The target is a bacterial CARD domain-containing protein: MASIRRLKKDINYLTDEIVQHGLLINLLYQDVEDKVKDILETALEDRKELMQRVCAKKQTKGVYKQIRKDLIEKVDSSFEKLAELTK

The starting binder is a nanobody, numbered sequentially along its chain: QVQLVESGGGLVQAGGSLRLSCTASGRTFSIYLTAWFRQAPGKEREFLATVAGRGGRTYYMDSVKGRFTISRDKGKNTVYLQMDSLKPEDTAVYYCTATTALNIFEDYWGQGTQVTVSS

Modelled complex:
């Protein structure tokens, strides 16, 4: 089953992938810097919020499942927004 | 603060090779991207290649793909640009840059190292 440690690793890993991808888009495309900035700021705030929920002392059953679902949804949204900039 | 220092530039004949180094010091946070740029006299700065801090994925512009290789050492404090099959049009000042977790919207830049390729 997913551990708290694995969930923290996934949050950081996926967020780092978004940031690296957005920074690459900034190197390759012109006139996207403000849009990339907005997307990456959102991704970093999403990481902060998800990590705060993971590290809370609450022990509600299913909370880590919900956090993982939210993580995937937020990551998919960020990558989708970045992909729109490359069209 | 991160300080970047390039080295390894010099004069080389066409067809030759050079290896540039970029050493980061003062690092206390993750590096997201390290990149190499160059600027020839009278020309705009040109992005060449980048390596990601996580996973080591690389990307190359077509102008240098197959001739240049970007890499990191195991300590991850030094990034290299191996330049093979050099041409006179590769003559430029080469810059190393880094984007870090401190501020992902500002880059650190080295002072540059001159590469001159003679015919």
């Amino acid at each position: 089953m997913a551990s708290i440690r694995r969930l923290k690793k996934d949050i950081n890993y996926l967020t780092d992938e978004i940031v690296q991808h957005g920074l690459l888009i900034n190197l390759l495309y012109q006139d996207v810097e403000d849009k990339v900035k907005d997307i990456l700021e959102t991704a970093l705030e999403d990481r902060k919020e998800l990590m705060q929920r993971v590290c809370a002392k609450k022990q509600t059953k299913g909370v880590y499942k919900q956090i993982r679902k939210d993580l995937i949804e937020k990551v998919d949204s960020s990558f989708e927004k970045l992909a729109e900039l490359t069209k | 603060q991160v300080q970047l220092v390039e080295s390894g530039g010099g004069l080389v004949q066409a067809g030759g090779s050079l290896r540039l180094s970029c050493t980061a010091s003062g690092r206390t946070f993750s590096i997201y991207l390290t990149a190499w740029f160059r600027q020839a006299p009278g020309k705009e700065r040109e992005f060449l290649a980048t390596v990601a801090g996580r996973g080591g994925r690389t990307y190359y512009m077509d102008s240098v793909k197959g001739r240049f290789t970007i890499s990191r050492d195991k300590g991850k404090n030094t990034v290299y640009l191996q330049m093979d099959s050099l041409k006179p049009e590769d003559t430029a000042v080469y810059y190393c840059t880094a984007t870090t977790a401190l501020n992902i919207f500002e880059d650190y830049w080295g002072q540059g190292t001159q590469v001159t390729v003679s015919s």

All structures and binding outcomes described here come from prediction, and none has been measured.

The first variant, Y32V/G53L, is predicted to bind far more weakly than the starting design. In CDR1, the binder's Y32 originally hydrogen-bonds to target D16 and rests against D16, V19, Q20 and L23, while the backbone of G53 in CDR2 hydrogen-bonds to target Q20. The variant has no reliable pose. Valine lacks tyrosine's reach and hydroxyl, and leucine may crowd the space around the glycine, so either replacement could be responsible.

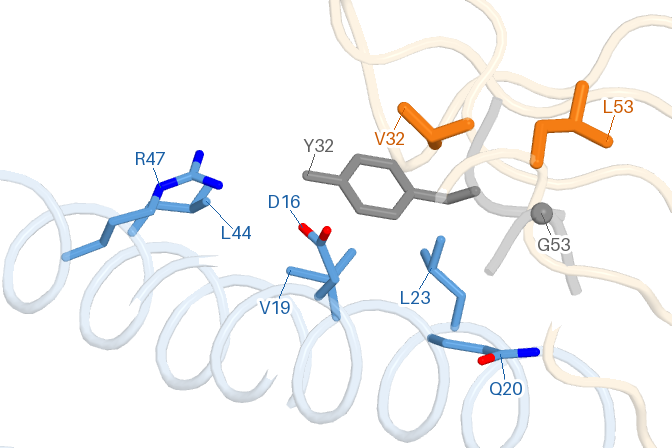
Y32V/G53L beside target D16, V19, Q20 and L23, with old side chains in gray, new ones in orange and target residues in blue. In every panel, a dashed line is a polar contact in that particular model; a bond that most other predictions lack is treated as absent in the text.

After Y32F/T50L, the binder is expected to bind much more loosely than the starting design, and again its placement is uncertain. Phenylalanine keeps the ring but cannot hydrogen-bond to target D16. T50 in CDR2 only grazes target L24 and L27, and a larger leucine may not fit there. The two effects cannot be separated.

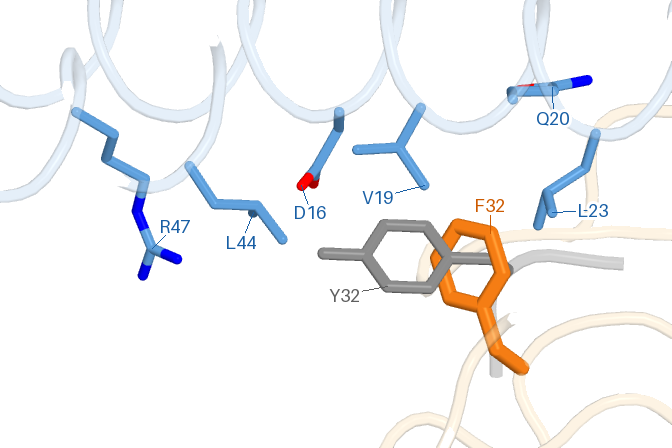
Y32F with target D16, V19, Q20 and L23.

Binding under Y32F/L33S is predicted to be severely impaired, with no dependable model of the complex. Besides removing the tyrosine hydroxyl, this variant exchanges L33, which lies against target L23 in the starting design, for a small polar residue. CDR1 plausibly loses both a hydrogen bond and hydrophobic cover.

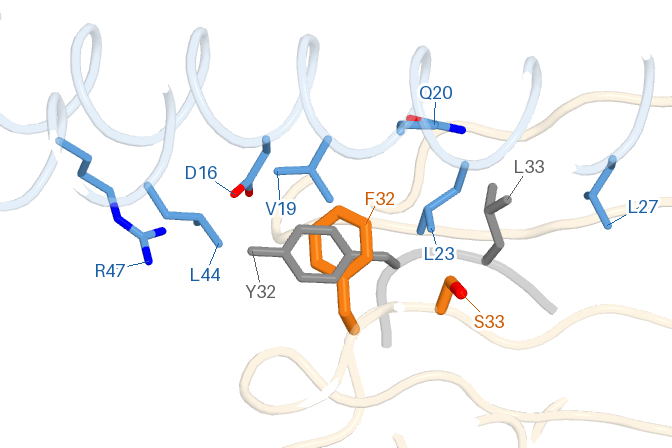
Y32F/L33S near target D16, Q20, L23 and L27.

The computed verdict on Y59R is weaker binding than the starting design. The binder's Y59, in CDR2, covers target L24 and L28, whereas arginine reaches only L24. A flexible, charged side chain is probably a poor substitute for a broad ring on this nonpolar surface.

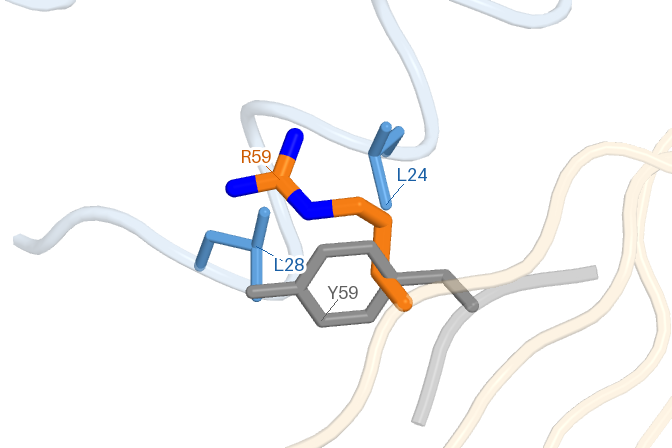
Y59R beside target L24 and L28.

After L33F/Y59L, the binder is predicted to hold the target more loosely. F33 keeps the contact with target L23 and extends to L27, but L59 gives up target L28 and scarcely meets L24. The loss at position 59 may outweigh the gain at 33, which would mean that hydrophobicity without a ring's reach is insufficient.

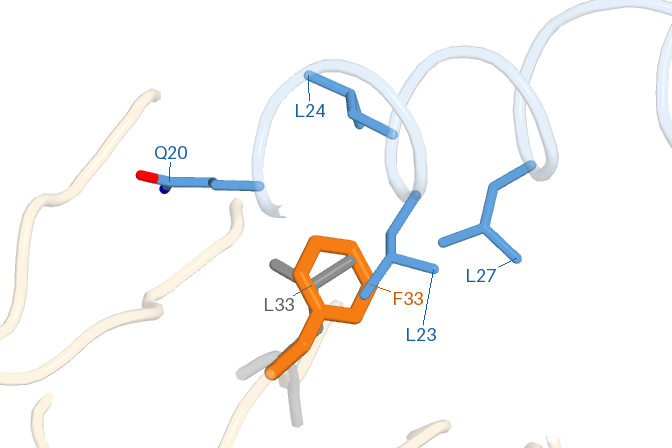
L33F with target Q20, L23, L24 and L27.

Predicted binding under Y32R/T50Y falls far below that of the starting design, and no credible pose emerges. Arginine could in principle pair with target D16, but it would not reproduce the flat ring lying over V19 and L23. Tyrosine at binder position 50 also adds considerable bulk near target L24 and L27.

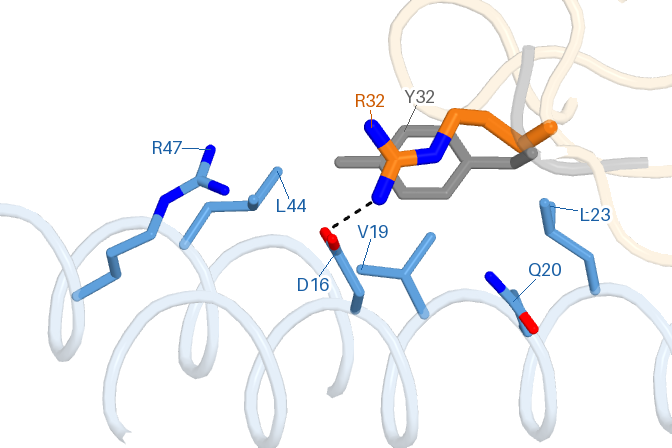
Y32R near target D16, V19, Q20 and L23.

For Y59F, the modelled verdict is improved binding. Phenylalanine covers target L24 and L28 just as tyrosine does, so the contacts do not explain the gain. They do suggest that the ring matters more than the hydroxyl against these leucines. This variant becomes the current lead.

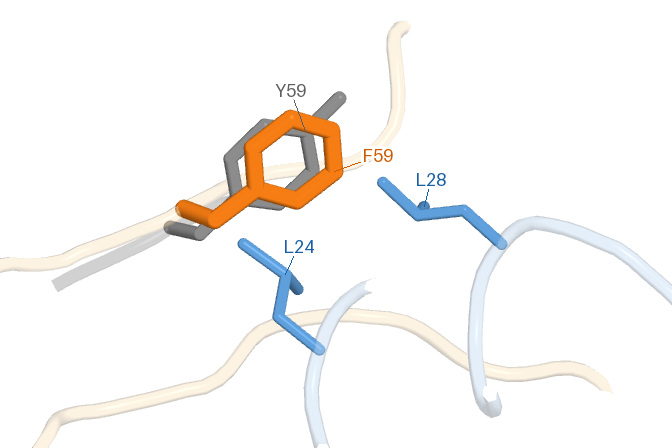
Y59F beside target L24 and L28.

After G55N/A101R, the binder is expected to bind much more loosely than the current lead. Neither G55 in CDR2 nor A101 in CDR3 has a steady partner beforehand. N55 now hydrogen-bonds to target E17 and R101 forms a salt bridge with target D16, but the backbone of binder R54 loses its hydrogen bond to target Q20. The new polar contacts may come at the cost of how CDR2 sits.

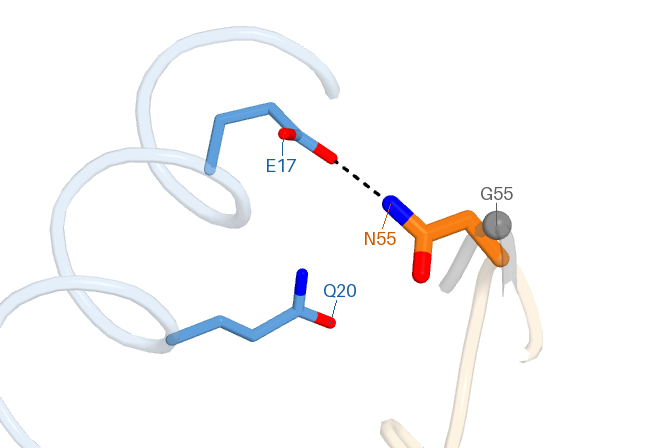
G55N with target E17 and Q20.

Binding under A52L/R57N, both in CDR2, is predicted to improve. Leucine retains alanine's contact with target Q20 and also reaches L24. N57 gives up arginine's salt bridge with target E17, which binder R54 takes over. Binder L33 and T50 settle against target L27, although F47 loses target L28. Fuller hydrophobic packing is a plausible cause, but neither replacement is tested alone. Both join F59 in the current lead.

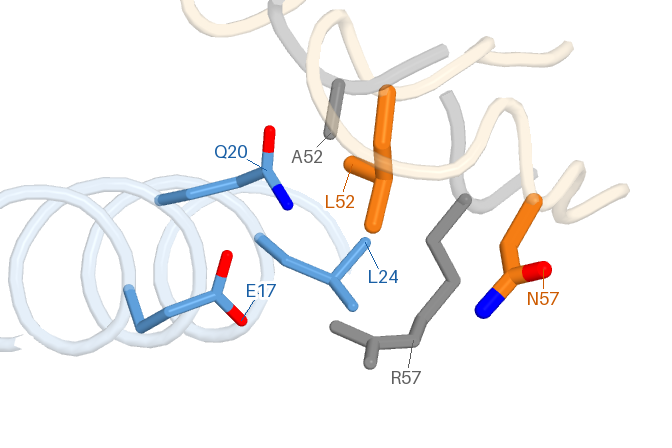
A52L/R57N near target E17, Q20 and L24.

The computed verdict on A35M is essentially unchanged binding. Alanine, at the end of CDR1, only brushes target L27. Methionine makes full contact with it, but the binder's framework residue F37 loses its own contact with that leucine. One hydrophobic partner appears simply to displace another, and the replacement is not kept.

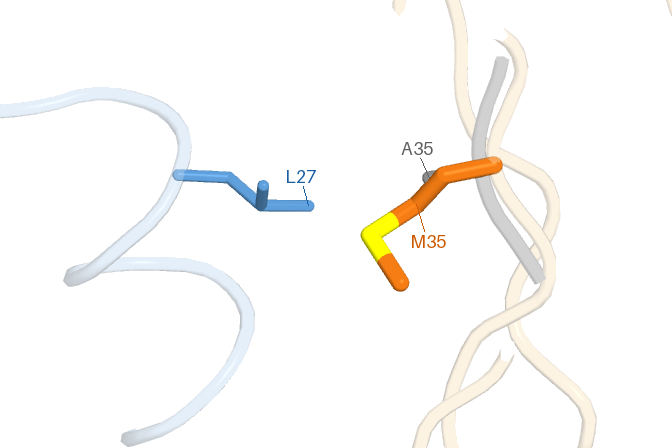
A35M beside target L27.

After G55N/F59Y, the binder is predicted to bind more tightly than the current lead. N55 lightly touches target Q20, where glycine had no steady contact, and the restored Y59 covers target L24 and L28 as F59 did. Binder R54 shifts its packing from target Y13 to E17. These small changes do not clearly explain the gain, though the earlier results with N55 and F59 suggest that context matters. The current lead is now the starting design with A52L/G55N/R57N.

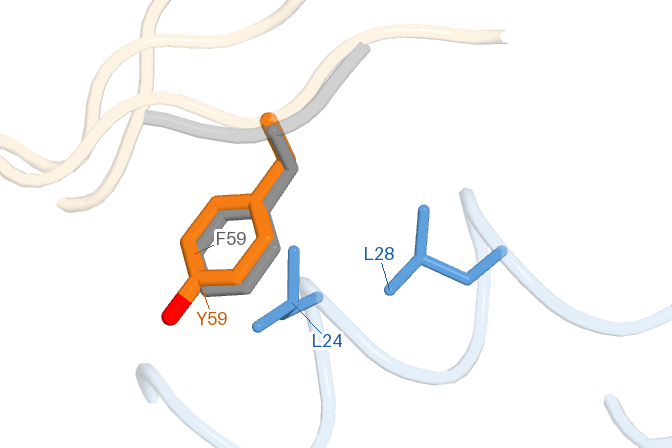
F59Y with target L24 and L28.

Binding under L33M/I104L is expected to be severely impaired. M33 adds target L24 to the existing contacts with L23 and L27. In CDR3, I104 spans target V19, L40 and L44, whereas leucine keeps only L40 of these and meets L23 instead. Binder L52 also loses target L24, and R54 trades packing on target Q20 for Y13. Either replacement could be disturbing the fit of the neighboring loops.

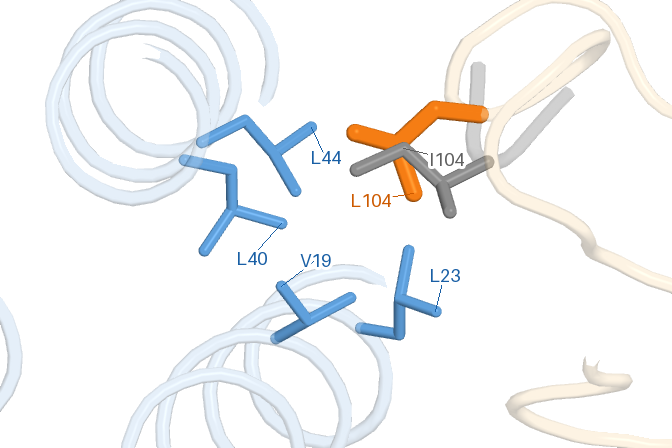
I104L among target V19, L23, L40 and L44.

For R54N, the predicted verdict is weaker binding than the current lead. This CDR2 arginine forms salt bridges with target D16 and E17 and hydrogen-bonds to the backbone of target Y13. Asparagine hydrogen-bonds to target E17 and Q20, and the backbone of binder G53 gains a bond to Q20, but the salt bridges and the Y13 bond disappear. The acidic patch seems to prefer a long, positive side chain to a short, neutral one.

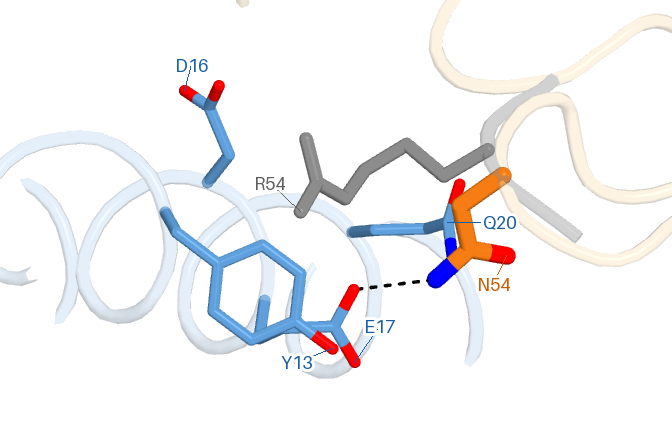
R54N near target Y13, D16, E17 and Q20.

After Y32D/G53T, the binder is modelled as binding far more loosely. Of tyrosine's partners, D32 retains only target L23, and it puts a negative charge where a hydroxyl bonded to the acidic target D16. T53 loses glycine's light touch on target Q20. Binder F105 gains target L23, but L52 leaves target L24 and R54 leaves target E17. Lost packing, charge repulsion and a displaced CDR2 may all contribute.

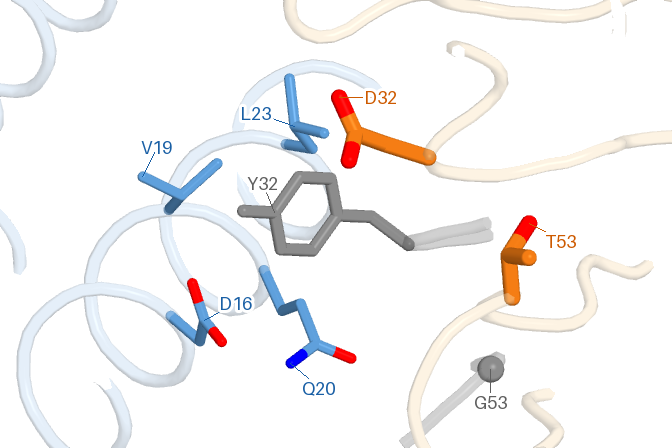
Y32D/G53T with target D16, V19, Q20 and L23.

Binding under A101R/I104L is predicted to be impaired. R101 gains a salt bridge with target D16 but lies close to the like charge of target R47. L104 touches target V19 and L23 while abandoning L40 and L44, and binder A35 picks up target L27. Both the repulsion and the altered CDR3 packing are possible causes.

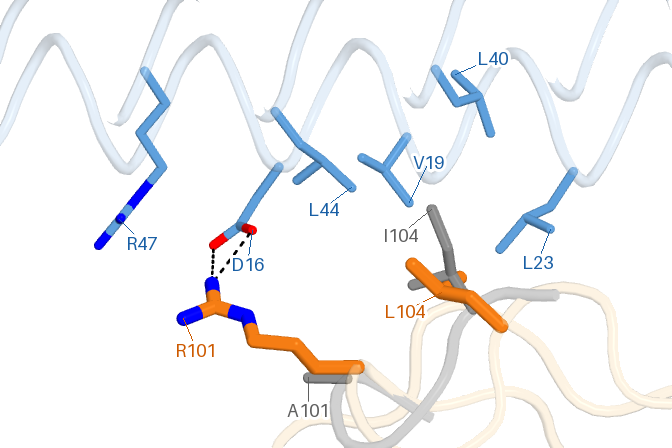
A101R/I104L near target D16, V19, L23, L40, L44 and R47.

The computed verdict on Y59Q/I104L is much weaker binding. Glutamine keeps target L24 but loses L28, as arginine did, and L104 merely skims target V19, L23 and L44. Binder L52 no longer meets target L24, and R54 stops packing against target D16 and E17. Weakening separate hydrophobic contacts together appears to loosen the wider interface.

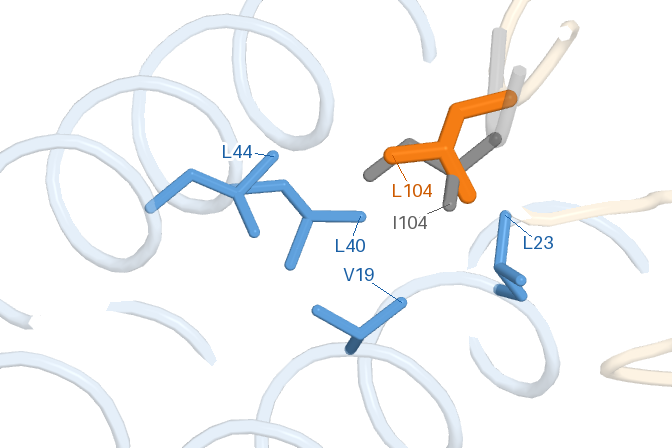
I104L beside target V19, L23, L40 and L44.

After Y59F/I104L, the binder is again expected to bind much more loosely than the current lead. F59 here covers target L24 without L28, and L104 holds only target V19. Binder L52 loses target L24, and R54 its packing on target E17. Since F59 served well in an earlier background, suspicion falls on L104, which has isoleucine's size but branches farther from the backbone.

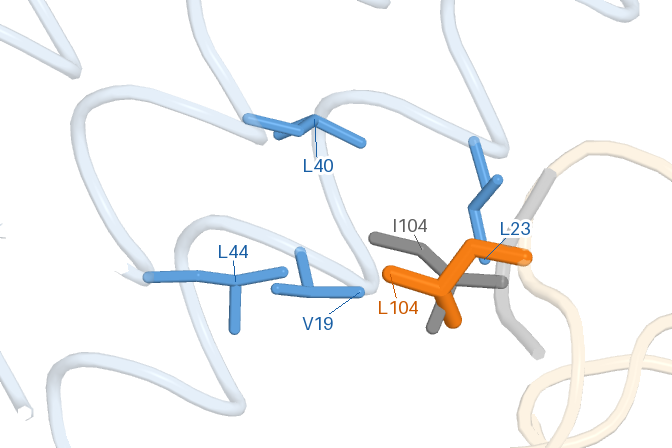
I104L with target V19, L23, L40 and L44.

Binding under A101R alone is predicted to be roughly preserved, and the current lead stands. Where alanine has no steady contact, arginine pairs with target D16 and approaches target R47, so attraction and repulsion may cancel. This result points to I104L as the harmful part of A101R/I104L, and supports the inference that isoleucine's shape suits target V19, L40 and L44.

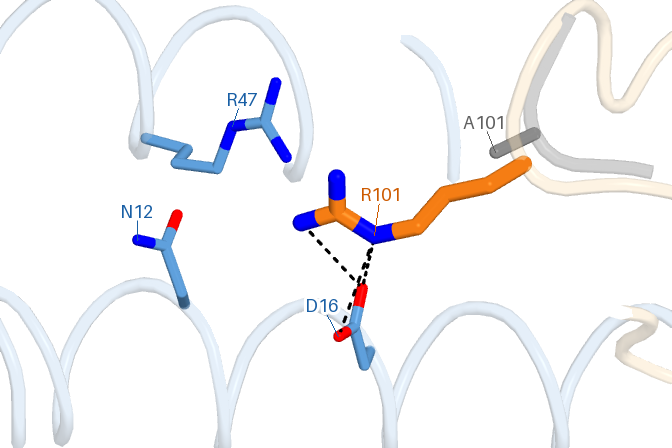
A101R near target N12, D16 and R47.

The best design overall carries A52L/G55N/R57N. It has a confidently modelled interface and is predicted to bind far better than the starting design: QVQLVESGGGLVQAGGSLRLSCTASGRTFSIYLTAWFRQAPGKEREFLATVLGRNGNTYYMDSVKGRFTISRDKGKNTVYLQMDSLKPEDTAVYYCTATTALNIFEDYWGQGTQVTVSS

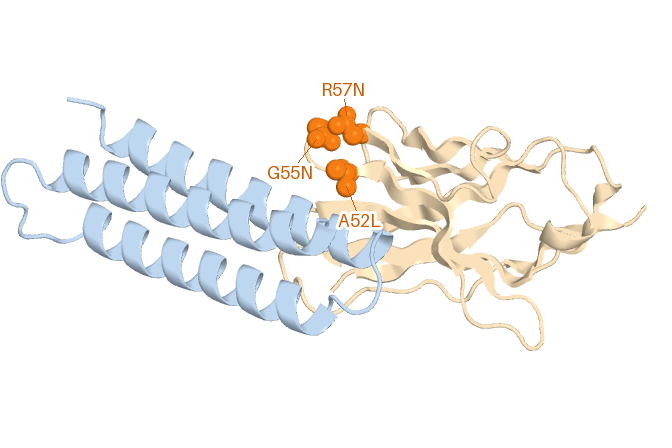
The final complex, with the target in pale blue, the binder in pale orange and side chains that differ from the start as orange spheres.

The predictions favor a binder that covers the target's helical hydrophobic surface and complements the acidic patch beside it. Binder L33, F37, F47, T50 and T99 lie over target L23 and L27, while L52 spans target Q20 and L24. Position 59 favors an aromatic ring across target L24 and L28, with the choice between tyrosine and phenylalanine apparently depending on its surroundings. In CDR3, isoleucine is preferred at 104 against target V19, L40 and L44, next to F105 on target K37, L40 and E41.

At the acidic patch, the predictions favor arginine at binder position 54, pairing with target D16 and E17, and tyrosine at 32, joining a hydrogen bond to D16 with broad packing. Every variant that alters Y32 fares far worse, although each also carries another replacement. The same caveat applies to keeping G53 and T50, and the favored asparagines at 55 and 57 are likewise never tested alone.

The changes to avoid are a neutral residue such as asparagine at 54, loss of the ring at 59 and leucine at 104. Extra contacts bring no predicted benefit when they displace an existing partner, as with M35, or place a positive charge beside target R47, as with R101.